Researcher: The target is S-ribosylhomocysteine lyase, with this sequence: MIPSFKVDHTKLKPGLYVSRVDKWGMETATTFDIRVCKPNKDMMSPAVAHTIEHLMADYLRNDSPLSNSVLYFGPMGCLTGFYLILKGTWTSKLIKEMIVEAFKACSLSKTIPGASEVECGNYKLNDLKGAKELCDMFSVYLSTAGPDKLNYPD

The starting minibinder is: GLSRGERRRLRRRLEKEARRYRRHLQRMLVVIRRMIEEGSDQADIDRALDQFAEVFAEYLQVLRARP

Structure prediction before any mutation:
Amino acid sequence: MIPSFKVDHTKLKPGLYVSRVDKWGMETATTFDIRVCKPNKDMMSPAVAHTIEHLMADYLRNDSPLSNSVLYFGPMGCLTGFYLILKGTWTSKLIKEMIVEAFKACSLSKTIPGASEVECGNYKLNDLKGAKELCDMFSVYLSTAGPDKLNYPD
Amino acid sequence: GLSRGERRRLRRRLEKEARRYRRHLQRMLVVIRRMIEEGSDQADIDRALDQFAEVFAEYLQVLRARP
Repeated sequence: MIPSFKVDHTKLKPGLYVSRVDKWGMETATTFDIRVCKPNKDMMSPAVAHTIEHLMADYLRNDSPLSNSVLYFGPMGCLTGFYLILKGTWTSKLIKEMIVEAFKACSLSKTIPGASEVECGNYKLNDLKGAKELCDMFSVYLSTAGPDKLNYPD
Repeated sequence: GLSRGERRRLRRRLEKEARRYRRHLQRMLVVIRRMIEEGSDQADIDRALDQFAEVFAEYLQVLRARP
């Protein structure tokens, strides 16, 4: 069973969760569930999700202290959140502040990186205003998050 | 304000400073992750996280000062 299917989404709140930790040889990868919408109640438009993907990927790889650990960042197919995969062993508590700042920085962005026709597979699918609004809201929401927003529900 | 040349020079200085901070923060994260993996006392981990937060706040000031 895929780990995300084991979580009761009717109990899940927006938050920052360790979805899985994978080990092979001496290597480890930690997958985070960055849930920005209440599952089954709200979702991002494709344009907002795509825009946030570009903003966050750029910030995480270039400006974040996480930059040398980032393996992947992208939206979930259900459009209620994103997956972040980091090289190594990480916890939500450890990265929370850096994720809050990543979304805050994205909320202040003036342009969408990698958005030209040459750089992007769907350069028309963007909504910077909507993306910035969601990033600001989630940044504020996560900044005060307690354990119930950093650990999957039982 | 600043001339075009002065803005370019300031930006380069702040980018260098940002890179130094980022490397320092990354080294701190290696240490903290090792503490967690080795099962260090939570009080020691929390103290390391507090120190990280102080350096991170300084880093953010450098990032926000870039023109």

Modeller: All the structures and outcomes here are computed predictions, and none has been tested experimentally.

Researcher: Binder residue Q42, in helix 2, only grazes the target's K93. What does Q42M do?

Modeller: It is expected to reduce affinity, so the starting design remains our template. The mutant cannot be placed reliably on the target, and such a marginal original contact does not explain why.

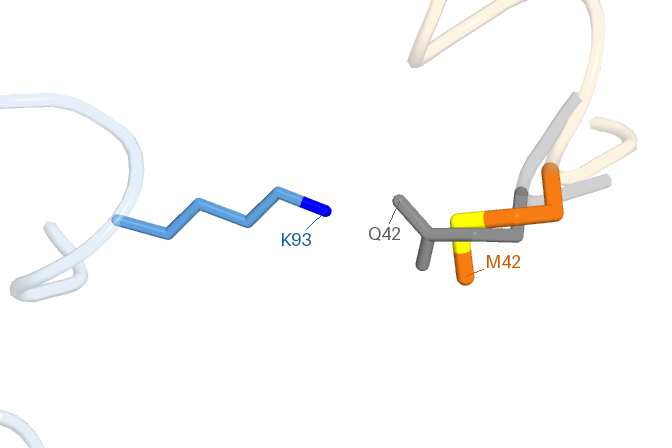
Q42M beside target K93, with the mutant overlaid on the earlier pose, the old side chain in gray, the new one in orange and the target residue in blue. Throughout, dashed lines are the polar contacts of just the one model drawn; the text counts only contacts that most of the models share.

Researcher: In the same helix, the binder's D46 forms a salt bridge with target K93. How does D46T fare?

Modeller: Predicted affinity is about the same, and the template is kept. T46 has no consistent contact with the target, and the binder adopts a different pose. The salt bridge may be dispensable, though the changed pose makes that hard to judge.

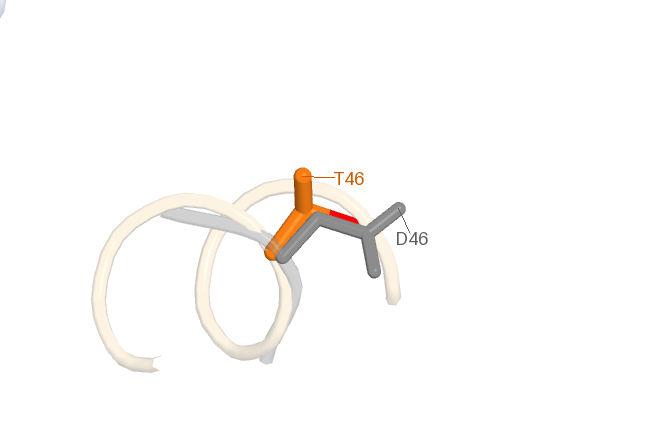
D46T, with the old binder overlaid on the new pose and no target residue near enough to draw.

Researcher: L29, in binder helix 1, rests against target P65, W90, L94 and M98. What about L29I?

Modeller: That mutation is expected to reduce affinity and is not kept. No dependable pose emerges. Isoleucine is as hydrophobic as leucine but branches closer to the backbone, so this nonpolar patch probably selects for shape too.

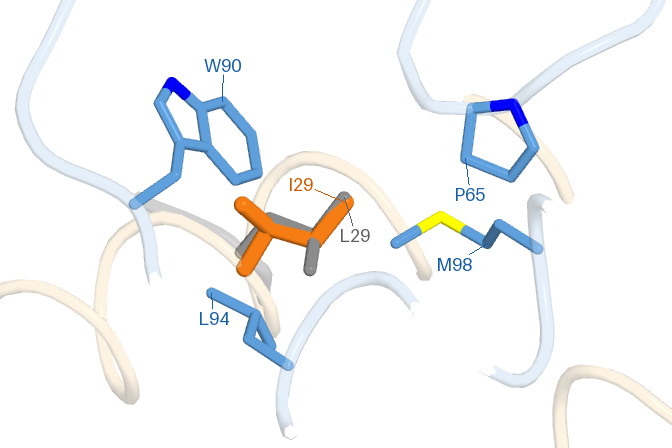
L29I among target residues P65, W90, L94 and M98.

Researcher: Y59 in binder helix 2 hydrogen-bonds to the backbone of target D63 and lies against P65. What happens with Y59E?

Modeller: Affinity is expected to fall, so tyrosine stays. The mutant's position on the target is uncertain. Glutamate has no ring to cover the proline, and its negative charge may be repelled by D63.

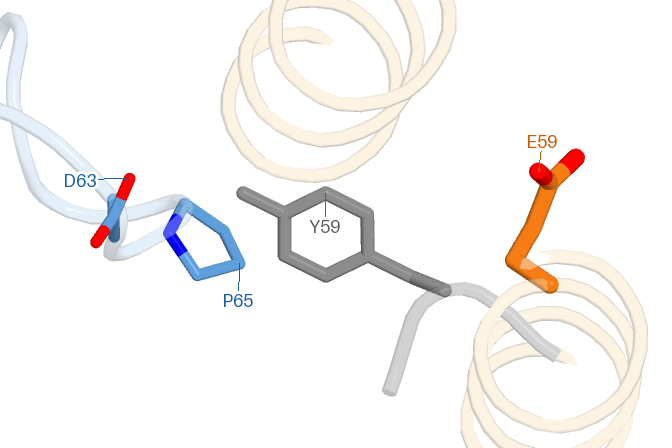
Y59E overlaid on the earlier pose, with target D63 and P65.

Researcher: Binder R22, in helix 1, touches S64 in a target loop. And R22K?

Modeller: It is expected to enhance affinity greatly, and this mutant becomes the template. K22 hydrogen-bonds to target S67 and to the backbone of N62. Both side chains are positive, so the gain probably comes from geometry, with lysine's compact amino group fitting among the loop's oxygens better than arginine's broad tip.

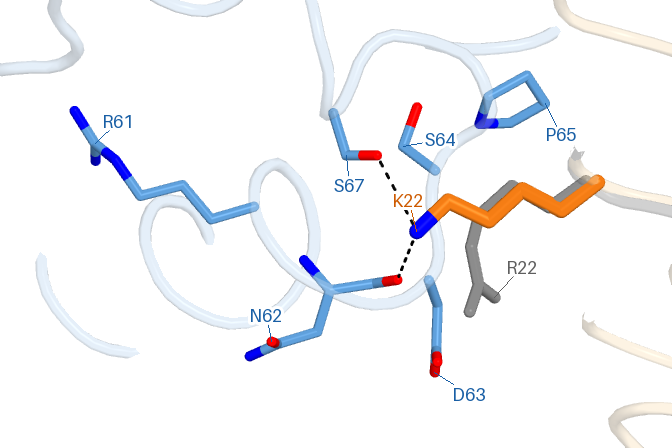
R22K beside target R61, N62, D63, S64, P65 and S67.

Researcher: R64 in binder helix 2 makes a salt bridge with target E101. How does R64N compare with the new template?

Modeller: A large reduction in affinity is expected, and arginine is retained. N64 makes no lasting target contact. Asparagine is neutral and much shorter, so it likely lacks both the charge and the reach to engage the glutamate.

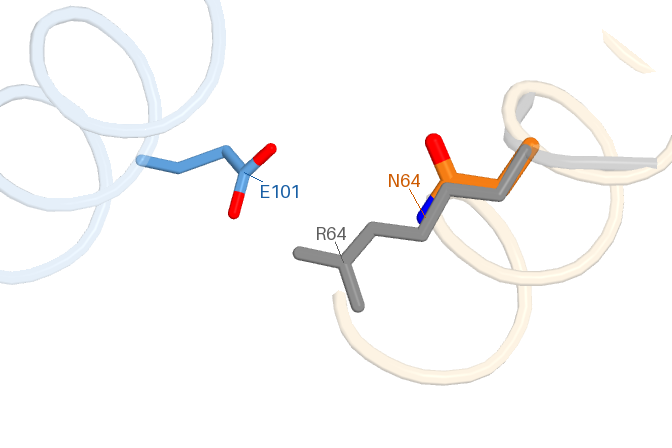
R64N with target E101.

Researcher: Back at binder position 22, lysine bonds to target S67 and the N62 backbone. What does K22F give?

Modeller: It is expected to reduce affinity sharply, so K22 stays. The pose changes, and F22 finds no stable partner. A phenyl ring cannot donate lysine's hydrogen bonds. Taken with the arginine result, this suggests that the loop prefers a small donor group on a flexible side chain.

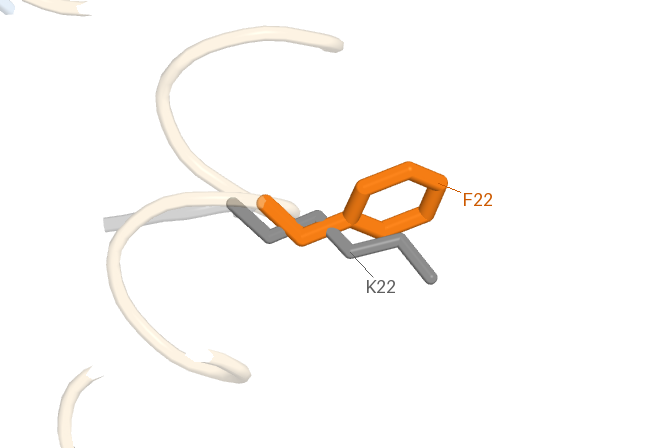
K22F, with the old binder superimposed on the new pose and no target residue close enough to show.

Researcher: Q26, in binder helix 1, hydrogen-bonds to target S67 and the P65 backbone, while touching P65 and N68. What about Q26L?

Modeller: Expected affinity drops steeply, and the mutation is set aside. There is no trustworthy pose to inspect. Leucine offers similar bulk without the amide, so the likely cost is the hydrogen bonding that ties this helix to the target loop.

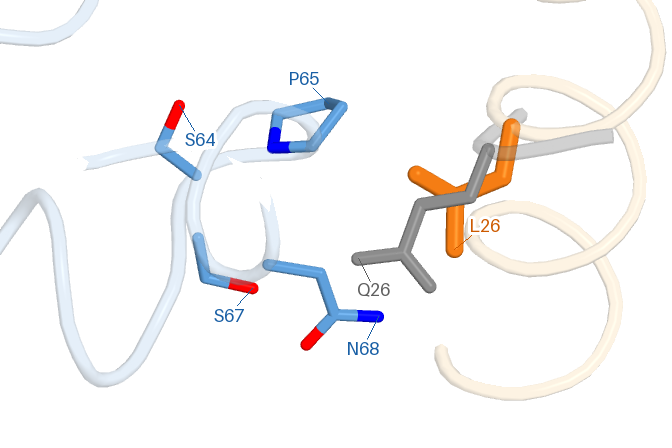
Q26L near target S64, P65, S67 and N68.

Researcher: F56 in binder helix 2 sits against target P65, E97, M98 and E101. What follows from F56Q?

Modeller: This is expected to reduce affinity greatly, leaving the template unchanged. Q56 only brushes those residues. Elsewhere, binder E37 loses its hydrogen bond and packing with target T89, while binder R33 gains a hydrogen bond to the T89 backbone. The ring probably fills a space between the target's loop and helix that a slimmer, polar side chain cannot.

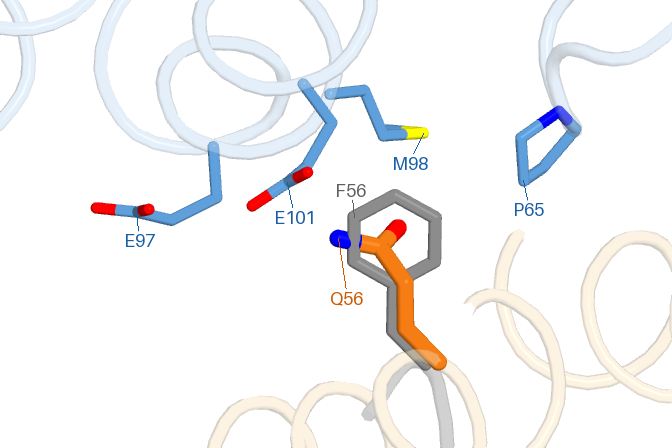
F56Q with target P65, E97, M98 and E101.

Researcher: Binder L25, in helix 1, also contacts target P65. How does L25Y do?

Modeller: Much weaker binding is predicted, so leucine is kept. The mutant has no convincing placement on the target. Tyrosine may be too bulky beside the proline, or its hydroxyl may be buried without a partner.

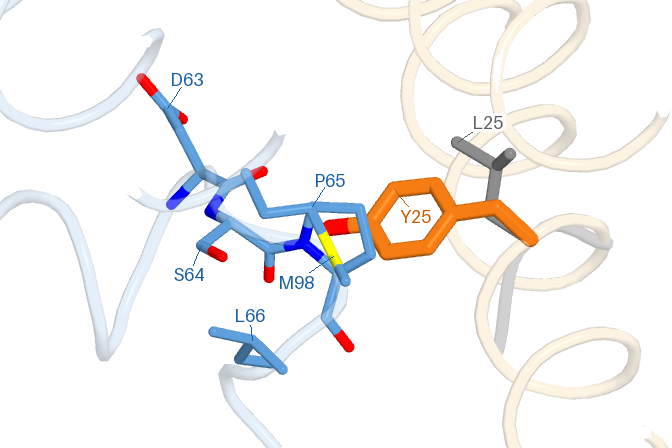
L25Y superimposed on the earlier pose, with target D63, S64, P65, L66 and M98.

Researcher: F52 in binder helix 2 leans on target M98. What is the effect of F52V?

Modeller: It is expected to reduce affinity substantially and is not carried forward. The binding arrangement becomes uncertain. Aromatic rings pair well with methionine, whereas valine is probably too short to reach it and is also less suited to a helix.

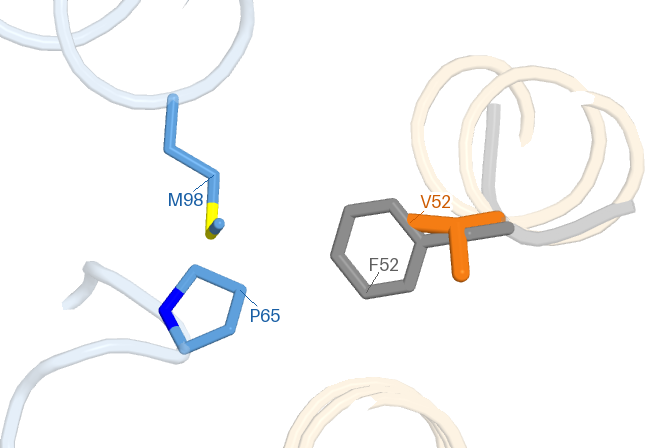
F52V overlaid on the earlier pose, with target P65 and M98.

Researcher: Further along that helix, binder L60 touches target E101. And L60V?

Modeller: This mutant is expected to enhance affinity and becomes the template, with K22 retained. V60 still touches E101. Binder R64 gains contact with target L108, and binder R33 hydrogen-bonds to the T89 backbone. Meanwhile, binder Q26 loses contact with target N68, and binder E37 loses its hydrogen bond to T89. The smaller side chain may let the helices settle more favorably, though these mixed changes give no clear cause.

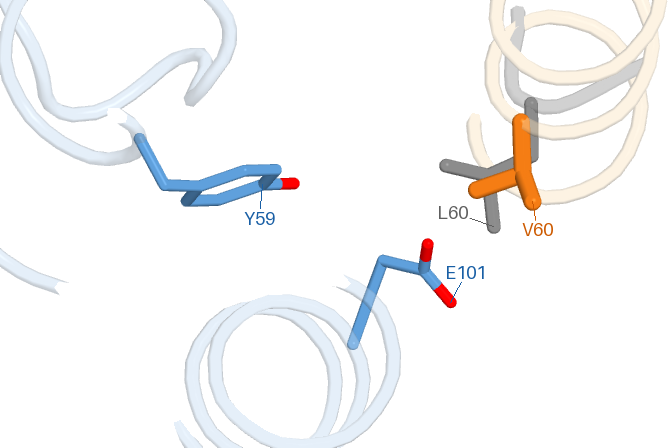
L60V beside the target's Y59 and E101.

Researcher: In this template, binder F56 still meets target P65, E97, M98 and E101. What about F56L?

Modeller: A large loss of affinity is expected, so phenylalanine stays. L56 touches the same residues, although binder E37 loses contact with target T89. Since both leucine and glutamine fall well short, the site seems to need the ring's broad, flat surface as well as its hydrophobicity.

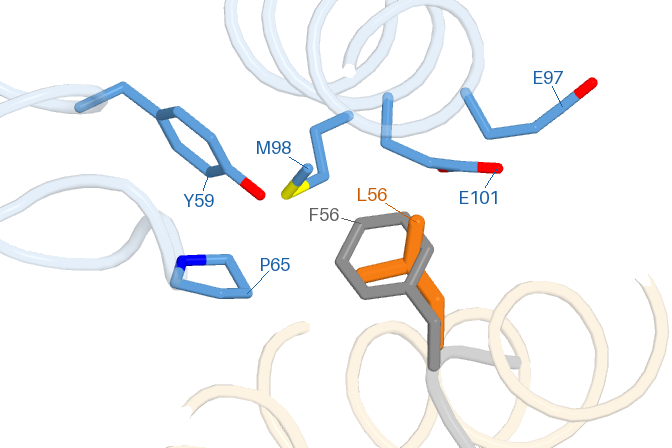
F56L among the target's Y59, P65, E97, M98 and E101.

Researcher: E37, in binder helix 1, lies against T89 in a target loop. How does E37Q fare?

Modeller: It is expected to reduce affinity strongly, and the template keeps glutamate. Q37 has no persistent target contact, and binder R64 loses touch with target L108. The side chains are nearly the same size, so charge or hydrogen-bond acceptance may matter, but the contacts do not explain so large an effect.

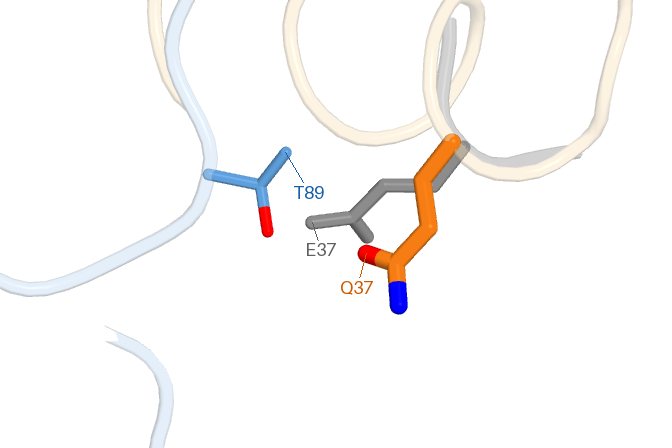
E37Q with target T89.

Researcher: A53 in binder helix 2 hardly reaches target E97. What does A53N do?

Modeller: It is expected to enhance affinity, so N53 joins K22 and V60 in the template. Asparagine now rests against E97. Binder Q26 regains contact with target N68, and binder E37 recovers its hydrogen bond to T89, while binder R33 loses a contact with target L94. The longer, neutral polar side chain plausibly fills a gap beside the acidic residue.

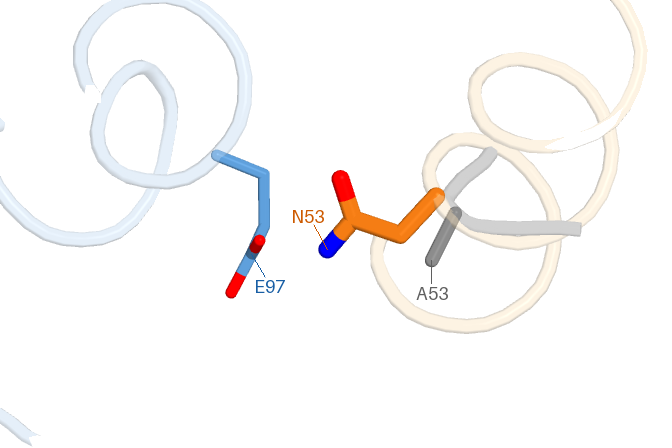
A53N beside target E97.

Researcher: Binder L49, also in helix 2, contacts target K93 and L94. What about L49I?

Modeller: Expected affinity is essentially unchanged, so the template keeps leucine. I49 holds the same contacts, and binder I36 gains one with target T91. This site appears more tolerant of altered branching than position 29.

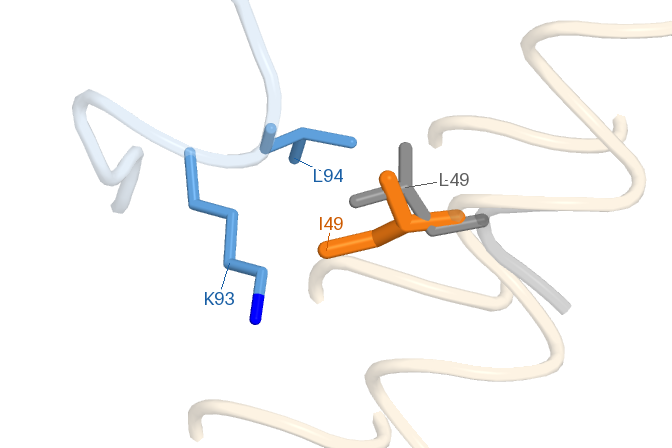
L49I with target K93 and L94.

Researcher: Which design is best overall?

Modeller: The one combining R22K, L60V and A53N. Its interface is predicted with confidence, and its expected affinity is far above that of the starting design. Its sequence is: GLSRGERRRLRRRLEKEARRYKRHLQRMLVVIRRMIEEGSDQADIDRALDQFNEVFAEYVQVLRARP

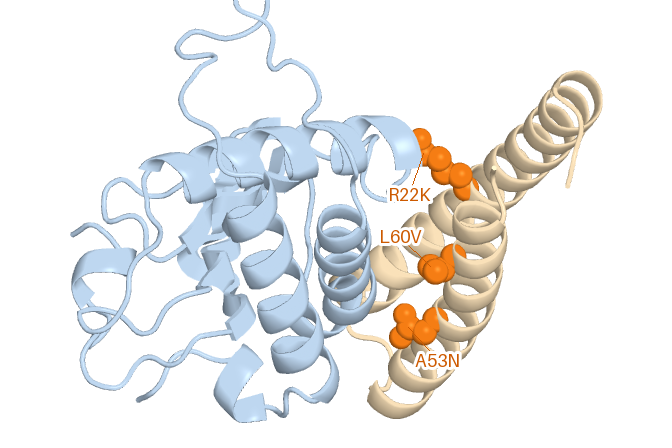
The whole final complex, with the target in pale blue, the binder in pale orange and the side chains that differ from the start as orange spheres.

Researcher: What does this target want from a binder?

Modeller: The predictions favor a closely fitted hydrophobic core over target P65, W90, L94 and M98. On the binder, that means leucines at 25 and 29 and phenylalanines at 52 and 56. Along the target loop and the helix end before it, from N62 to N68, they favor well-placed hydrogen bonds from binder K22, Q26 and Y59.

Facing the target helix that carries E97 and E101, the preferred binder residues are a polar asparagine at 53, a compact valine at 60 and a long, positive arginine at 64. Glutamate is favored at binder position 37, beside target T89. Binder positions 46 and 49 appear more forgiving, on the evidence of one substitution each.

The predictions argue against giving up the aromatic rings at 52, 56 or 59, putting a bulky tyrosine at 25, or moving the branch point at 29. They also disfavor hydrophobic replacements at 22, 26 and 42, and neutral amides in place of the charges at 37 and 64.